# Substitutions in a minibinder against a Taibaiella DUF5655 protein

The target was a DUF5655 domain-containing protein from Taibaiella.

Target sequence: MQNNVTDTALIDAFKAGKSSHSLALFDHLLNICGSIGGTRLYPTKTMIGIGKGDKATVWITQIGKNFVHIVLPFSQAYTDNLCFQKIAQVPGQLQYNHHLRIFNNADLNEEIRHFLRLALDTTPASG

Starting binder: MTKEELEAQIFIDIISKLEMILWKLADENPGLSKNTKAYKELEKIFNKIALSIYKKVVEELEKQ

Structure prediction before any mutation:
Amino acid sequence: MQNNVTDTALIDAFKAGKSSHSLALFDHLLNICGSIGGTRLYPTKTMIGIGKGDKATVWITQIGKNFVHIVLPFSQAYTDNLCFQKIAQVPGQLQYNHHLRIFNNADLNEEIRHFLRLALDTTPASG
Amino acid sequence: MTKEELEAQIFIDIISKLEMILWKLADENPGLSKNTKAYKELEKIFNKIALSIYKKVVEELEKQ
């Protein structure tokens, strides 16, 4: 299967019609993830994954009106961090999906950058 | 992609789709804002729906 043409079309469709503010947030998020190193995109029809190596370990599930929605899968639940709006365990797996939204570049603060680094530098808890 | 990885990705997708609906309802209706009892009750309903959908999808995939 070829990833080059289909991936571009999926990414373009995900970005189509979005506000300049939200697209700038999306680009800023990608730049931060890229600065952690060695990342590639894993687009689907509905979401864009980001990861180092063979798997996505950060998910962008929506470019909204004035926000970007992010999901971070970890092997434990970080219930003490107020930045996460929802934590949902995959049934039967040791995987906790941490949901958050960013509305401005400043929301990608030291705490969120820490969790992005943790997600990108850690093997995903897919099993 | 492992079976477990595929299932986890499916769950992310299901939850994200349902949360888009719930959060839009909360954004548009102050009586359903995130801090209300009504929102928390709706979230429980949405979680049950997500689990039911996920379970059925996994069952159908296992028939392959």

All structures and binding effects here were predicted, so experiments might show something different.

## Glutamate 4 to serine, glutamate 7 to threonine, serine 16 to asparagine, aspartate 27 to glutamine

On the starting binder's first helix, Glu4 made a backbone hydrogen bond with target Gln93, which Glu7 grazed. Ser16 rested against target Thr61, and Asp27 had no lasting partner.

For this candidate, the predicted strength of binding shrank, and the starting design remained the incumbent. Thr7 and Asn16 added hydrogen bonds, but binder Phe11, Ile12 and Asp13 each lost an interaction, which may have outweighed the gains.

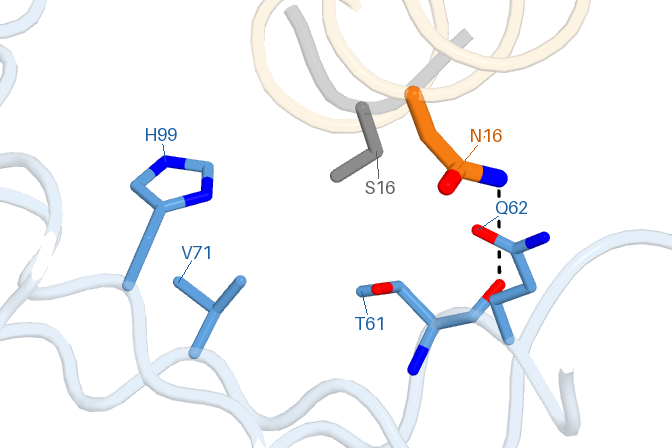
Serine 16 to asparagine near target Thr61 and Gln62, with the old side chain gray, the new one orange and target residues blue. These views use one predicted model apiece and draw its polar contacts as dashes; the discussion ignores those that don't recur across predictions.

## Glutamate 4 to asparagine, alanine 8 to isoleucine, isoleucine 12 to glutamine, leucine 51 to tyrosine

Binder Ile12 sat against target Met47, Trp59, Val71 and Asn97. Glu4 met target Gln93, Ala8 met target Val90, and Leu51, on the second helix, brushed target Pro91.

The prediction flagged a possible large loss of affinity. No reliable binding arrangement emerged. Putting polar glutamine on a mostly hydrophobic patch was one plausible cause.

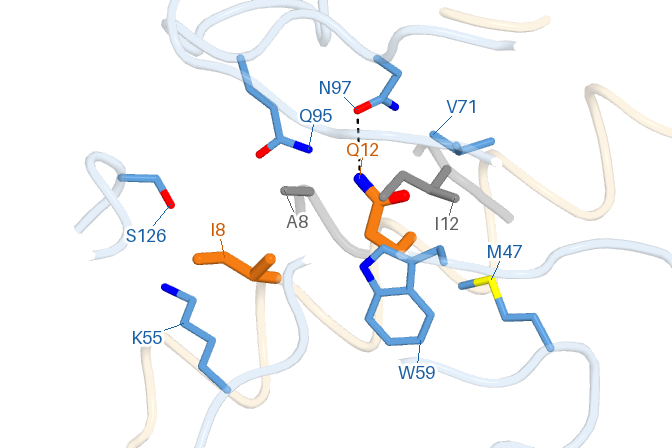
Isoleucine 12 to glutamine and alanine 8 to isoleucine, with target Met47, Trp59 and Val71.

## Phenylalanine 11 to isoleucine

The ring of binder Phe11 lay against target Gln89, Val90 and Pro91, where a strand ran into a loop.

Predicted binding was far worse than the incumbent's, and the binder could not be placed with confidence. Isoleucine is also hydrophobic, so this lone substitution suggested that the site needed a broad, flat ring.

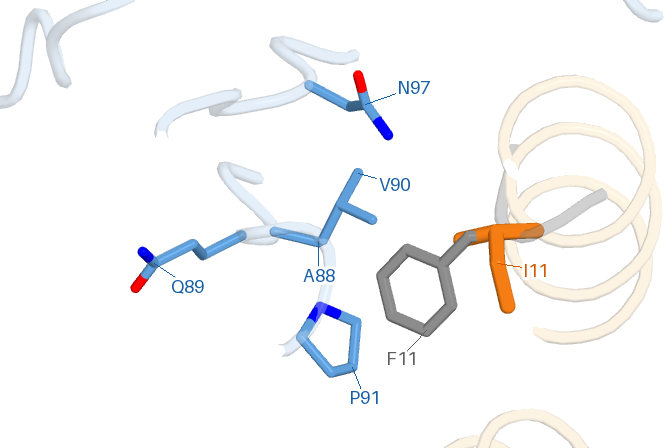
Phenylalanine 11 to isoleucine, laid onto the earlier design's pose, with target Gln89, Val90 and Pro91.

## Glutamate 5 to glutamine, glutamate 7 to aspartate, alanine 8 to glutamate, phenylalanine 11 to isoleucine

Binder Glu5 formed a salt bridge with target Lys55, Glu7 skimmed target Gln93, and Ala8 and Phe11 shared target Val90.

Following these substitutions, the modelled complex was much less stable and its geometry uncertain. Losing the ring at position 11 had already been costly alone and could have explained this result too.

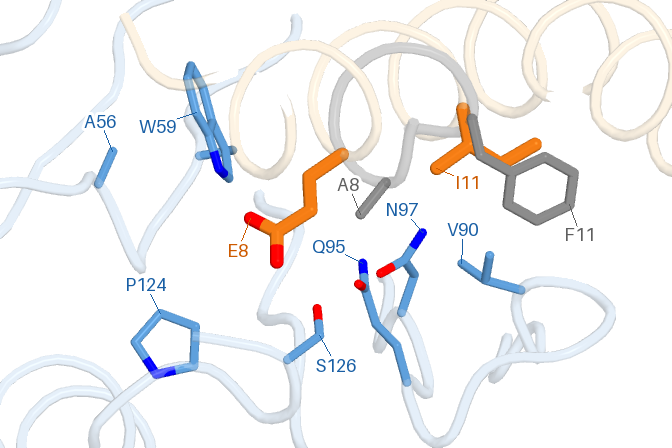
Phenylalanine 11 to isoleucine and alanine 8 to glutamate, with target Trp59 and Val90.

## Glutamate 5 to glutamine, methionine 20 to phenylalanine, lysine 34 to glutamine, leucine 51 to phenylalanine

Binder Glu5 paired with target Lys55, and Met20 leaned on target Gln62. Lys34, in the binder's loop, and Leu51 just reached target Gln85 and Pro91, respectively.

According to the structural model, the substitutions decreased binding. Gln34 gained a hydrogen bond to target Arg101 and Phe51 settled against target Pro91. However, the Lys55 salt bridge vanished and binder Glu19 and Trp23 lost some packing, perhaps the greater cost.

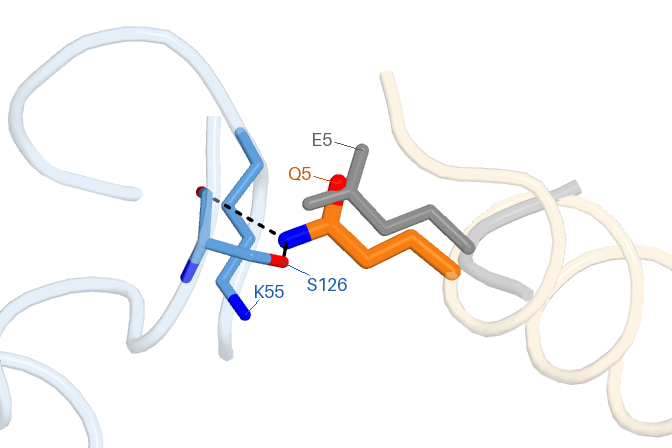
Glutamate 5 to glutamine, with target Lys55 and Ser126.

## Glutamate 4 to lysine

Near the binder's amino terminus, Glu4 held target Gln93 through a backbone hydrogen bond.

The computed verdict was essentially no change in binding, and the incumbent stayed. Lys4 kept the bond and also lay against Gln93. The bond apparently did not depend on the side chain's charge.

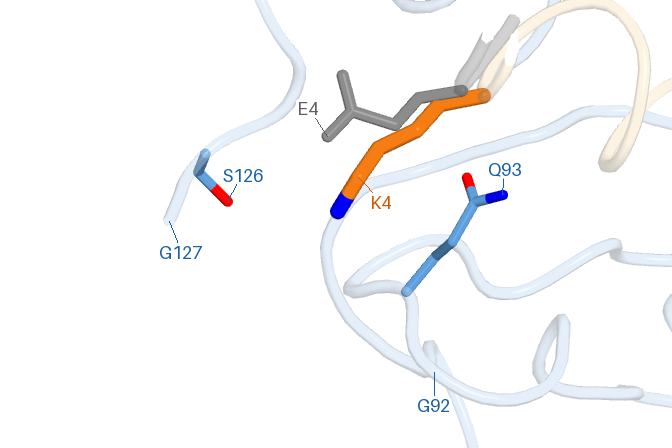
Glutamate 4 to lysine, with target Gly92 and Gln93.

## Isoleucine 12 to valine, aspartate 13 to glutamine, methionine 20 to arginine, asparagine 47 to glutamine

Binder Ile12 covered the hydrophobic patch and Met20 touched target Gln62. Asp13 and Asn47 hydrogen-bonded to target Thr46 and Lys86, respectively.

The expected strength of binding fell sharply, leaving no dependable structure. Valine may have been too short for the patch, although the other substitutions could equally have been responsible.

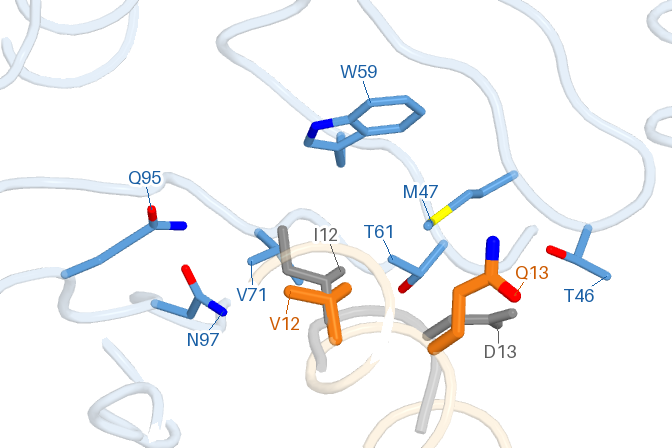
Isoleucine 12 to valine and aspartate 13 to glutamine, with target Thr46, Met47 and Trp59.

## Aspartate 13 to serine

Binder Asp13 faced a target loop, hydrogen-bonding to its Thr46 and resting on its Met47.

This substitution drew a flag for a possible loss of predicted affinity. Ser13 hardly reached either residue, probably because it was too short. The salt bridge from binder Glu43 to target Lys86 also disappeared.

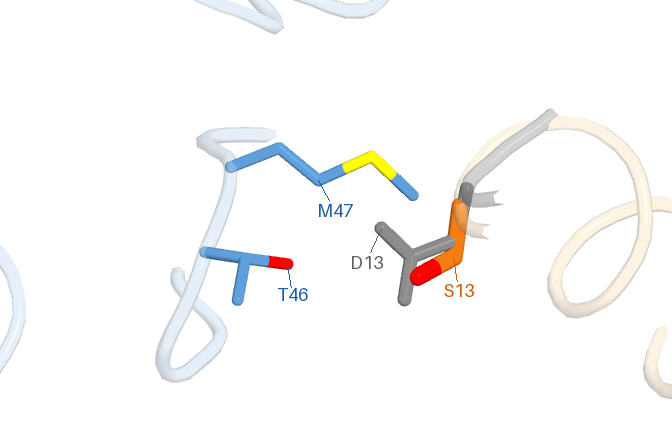
Aspartate 13 to serine, with target Thr46 and Met47.

## Phenylalanine 11 to tyrosine, isoleucine 12 to leucine, glutamate 19 to aspartate, leucine 42 to isoleucine

Binder Phe11 lay along target Gln89 to Pro91, Ile12 occupied the hydrophobic patch, and Glu19 paired with target Lys86. Leu42 made no consistent target contact.

Predicted binding was better than the incumbent's, and all four substitutions were carried forward. Tyr11 stayed on target Val90 and Pro91, Leu12 traded target Asn97 for Thr61, and Asp19 kept the salt bridge, although binder Glu43 lost its own. Similar chemistry in new shapes may have fitted better, but no single substitution could be credited.

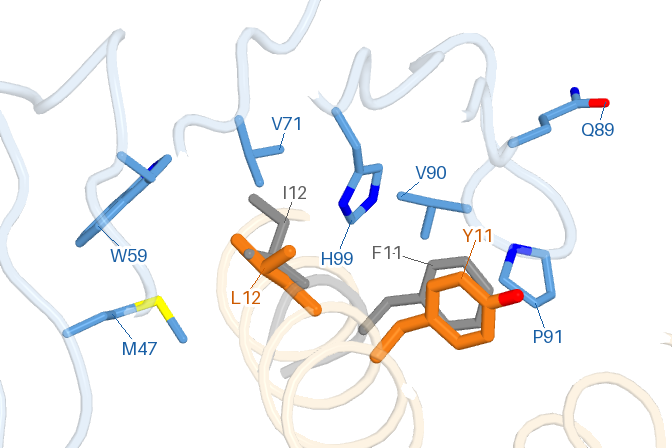
Isoleucine 12 to leucine and phenylalanine 11 to tyrosine, with target Met47, Trp59, Val90 and Pro91.

## Glutamate 7 to glutamine, alanine 8 to serine, aspartate 13 to tryptophan, glutamate 43 to glutamine

In the new incumbent, Ala8 touched target Val90 and Asp13 held target Thr46 and Met47. Glu7 and Glu43 only grazed target Gln93 and Lys86, respectively.

After these substitutions, the predicted complex was far less stable, with no trustworthy placement. Bulky tryptophan may have suited the loop poorly, given the earlier cost of replacing Asp13.

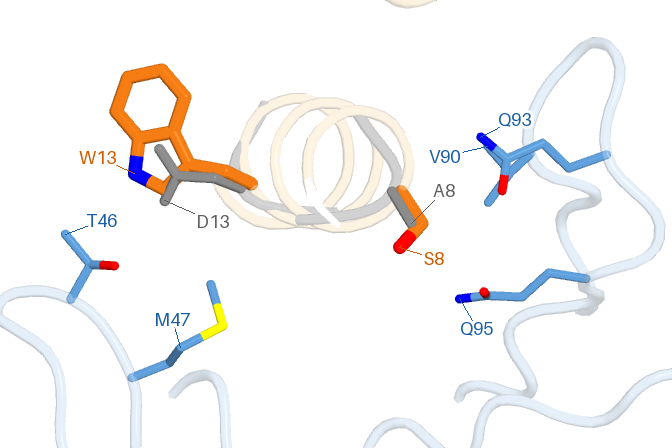
Aspartate 13 to tryptophan and alanine 8 to serine, with target Thr46, Met47 and Val90.

## Glutamate 5 to arginine, alanine 8 to valine, tyrosine 11 to isoleucine, leucine 51 to tyrosine

Binder Glu5 paired with target Lys55, while Ala8, Tyr11 and Leu51 gathered around target Val90 and Pro91.

In the structural model, these substitutions greatly decreased binding. The binder sat differently: Tyr51 touched target Pro91, but Arg5, Val8 and Ile11 found no lasting partners. Loss of the ring was again a likely cause, perhaps alongside repulsion between Arg5 and target Lys55.

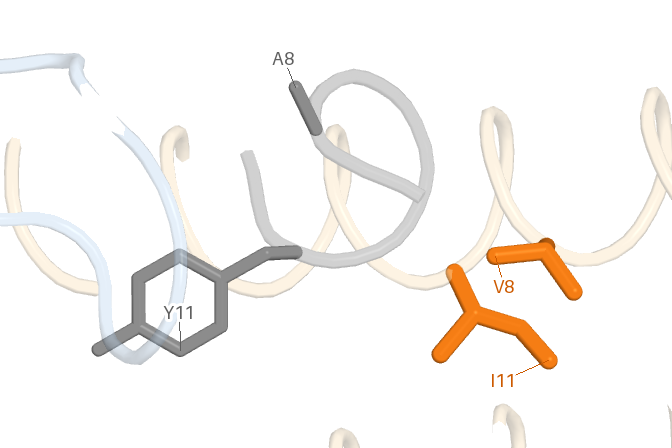
Tyrosine 11 to isoleucine and alanine 8 to valine, with the old binder laid onto the new pose and no target residue near enough to draw.

## Tyrosine 11 to aspartate, serine 16 to aspartate, aspartate 19 to tyrosine, asparagine 47 to histidine

Binder Tyr11 covered target Val90 and Pro91, Ser16 brushed target Thr61, and Asp19 and Asn47 both engaged target Lys86.

The predicted result was a much worse binder with no well-defined position. Exchanging the ring at position 11 for a charge beside nonpolar residues probably contributed.

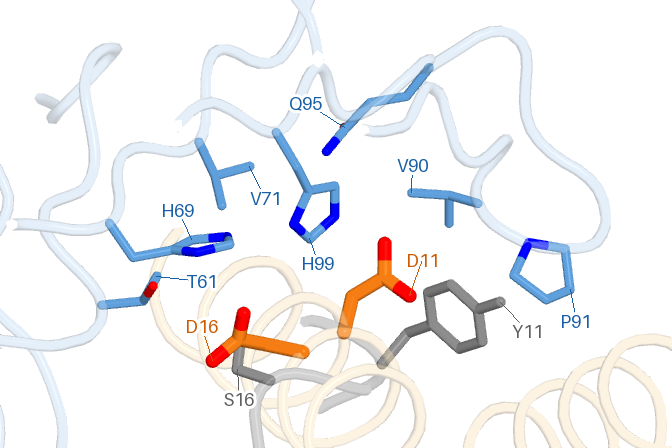
Tyrosine 11 to aspartate and serine 16 to aspartate, with target Thr61, Val90 and Pro91.

## Glutamate 7 to arginine, leucine 12 to aspartate, aspartate 19 to glutamate, glutamate 43 to glutamine

Binder Leu12 contacted target Met47, Trp59, Thr61 and Val71, and Asp19 paired with target Lys86. Glu7 and Glu43 made only glancing contacts.

For this candidate, computed binding strength dropped steeply, and the contacts could not be resolved. Asp12 was the chief suspect, since stripping water from a charge against a hydrophobic surface is expensive.

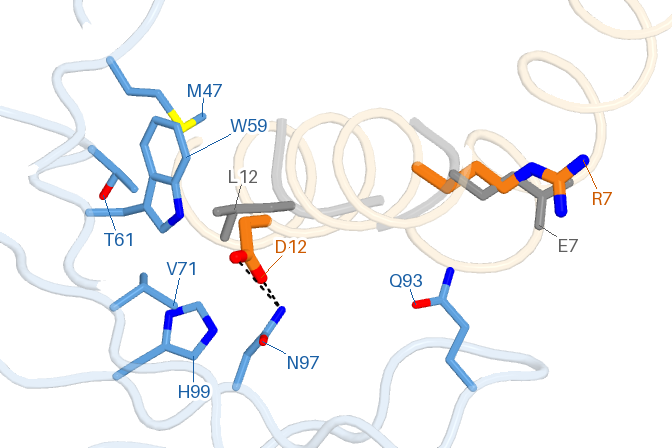
Leucine 12 to aspartate and glutamate 7 to arginine, with target Met47, Trp59, Val71 and Gln93.

## Glutamate 4 to aspartate, leucine 12 to arginine, lysine 34 to asparagine, glutamate 43 to valine

Binder Leu12 filled the same patch and Glu4 held target Gln93. Lys34 and Glu43 skimmed target Gln85 and Lys86, respectively.

The model flagged a possible severe loss of affinity and offered no convincing complex. The patch seemed to accept a positive charge no better than a negative one, though neither was tested alone.

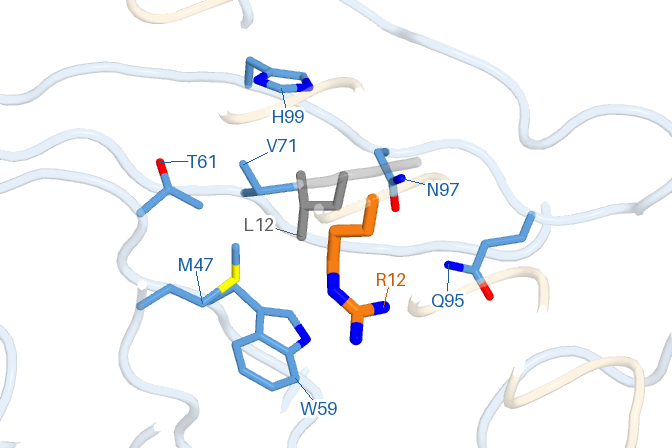
Leucine 12 to arginine, with target Met47, Trp59 and Val71.

## Glutamine 9 to glutamate, serine 16 to aspartate, lysine 17 to glutamate, lysine 34 to glutamine

Binder Gln9 lay on target Trp59. Ser16, Lys17 and Lys34 lightly touched target Thr61, Thr46 and Gln85, respectively.

Modelled binding was far worse than the incumbent's. Glu9 loosened from Trp59 and Glu17 lost contact, yet Asp16 and Gln34 gained hydrogen bonds and binder Glu43 regained its salt bridge. The contacts did not explain so large a loss; the added negative charge may have mattered.

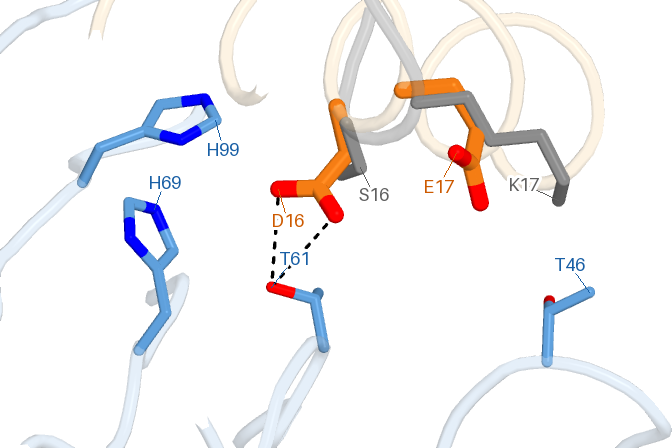
Serine 16 to aspartate and lysine 17 to glutamate, with target Thr46 and Thr61.

## Aspartate 19 to leucine

Binder Asp19, on the first helix, formed a salt bridge with Lys86 on a target strand.

Following this substitution, the predicted complex was far more stable, and the candidate became the incumbent. Leu19 nestled against target His69, Lys86 and His99, while binder Glu43 and Asp27 gained salt bridges to target Lys86 and Arg101, respectively. Histidine rings and lysine's carbon chain offer packing surface, which leucine probably exploited while Glu43 satisfied the charge.

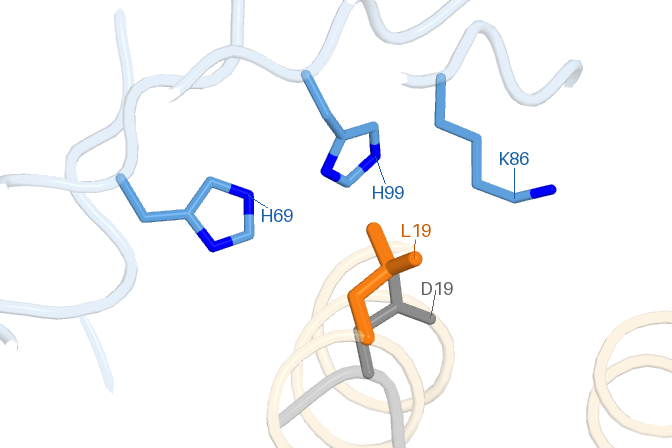
Aspartate 19 to leucine, with target His69, Lys86 and His99.

## Glutamate 4 to lysine, glutamine 9 to isoleucine, leucine 12 to methionine, isoleucine 42 to valine

Binder Glu4 held target Gln93, Gln9 and Leu12 shared target Trp59, and Ile42 had no regular target partner.

According to the model, these substitutions left binding about the same, and they were not kept. Lys4 retained the backbone bond, and Ile9 and Met12 both covered target Met47 and Trp59. Binder Ser16 gained a hydrogen bond as Asp13 lost one, so the changes may have cancelled.

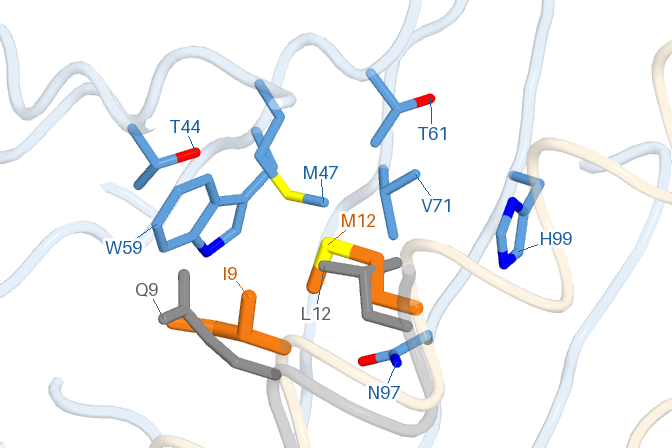
Leucine 12 to methionine and glutamine 9 to isoleucine, with target Met47, Trp59 and Val71.

## Methionine 20 to glutamate

Binder Met20 rested against Gln62 on a target strand.

The forecast was no appreciable change in binding, so the incumbent stood. Glu20 kept the same contact, suggesting that this polar partner did not require a hydrophobic side chain.

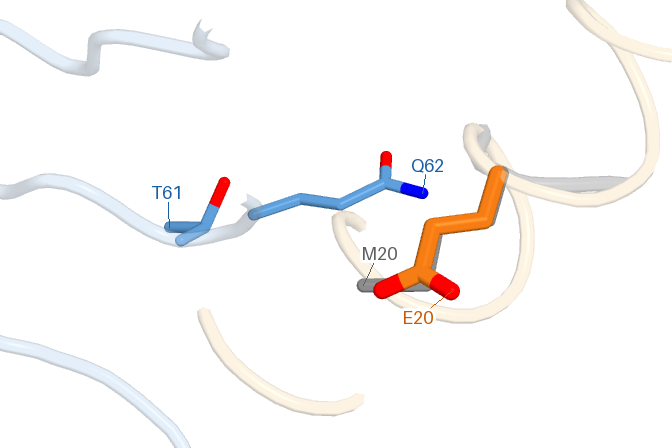
Methionine 20 to glutamate, with target Thr61 and Gln62.

## The resulting design and what the predictions favored

The best design carried phenylalanine 11 to tyrosine, isoleucine 12 to leucine, glutamate 19 to leucine (by way of aspartate) and leucine 42 to isoleucine. It was predicted to bind far better than the start, through a confidently modelled interface.

Final binder: MTKEELEAQIYLDIISKLLMILWKLADENPGLSKNTKAYKEIEKIFNKIALSIYKKVVEELEKQ

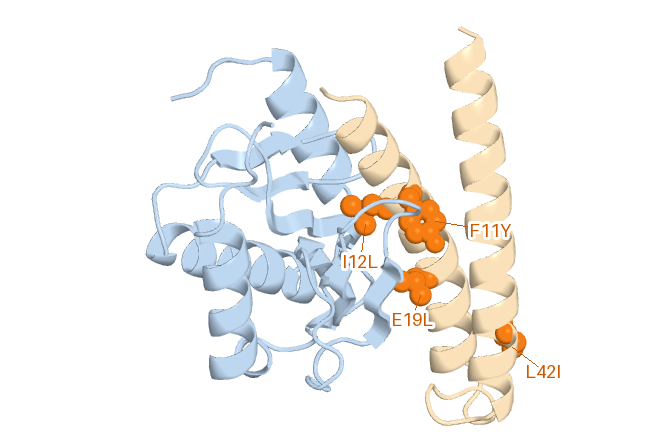
The whole final complex, with the target pale blue, the binder pale orange and side chains that differ from the start as orange spheres.

The predictions favored three anchors on the binder's first helix. Position 11 called for an aromatic ring against target Val90 and Pro91. Position 12 suited leucine, isoleucine or methionine against target Met47, Trp59 and Val71. At position 19, leucine against target His69, Lys86 and His99 gave the only gain traced to a single substitution.

Around these, the favored binder kept Asp13 on target Thr46, a small Ala8, and Trp23 against target His69, Gln85 and Arg101. Its Glu5, Asp27 and Glu43 paired with target Lys55, Arg101 and Lys86, respectively. Binder positions 4 and 20 tolerated changes of charge.

The predictions argued most directly against removing the ring at position 11 or shortening Asp13. On weaker evidence from combined substitutions, they also disfavored a polar, charged or smaller residue at position 12, and asparagine or aspartate at position 16, even when those added a hydrogen bond.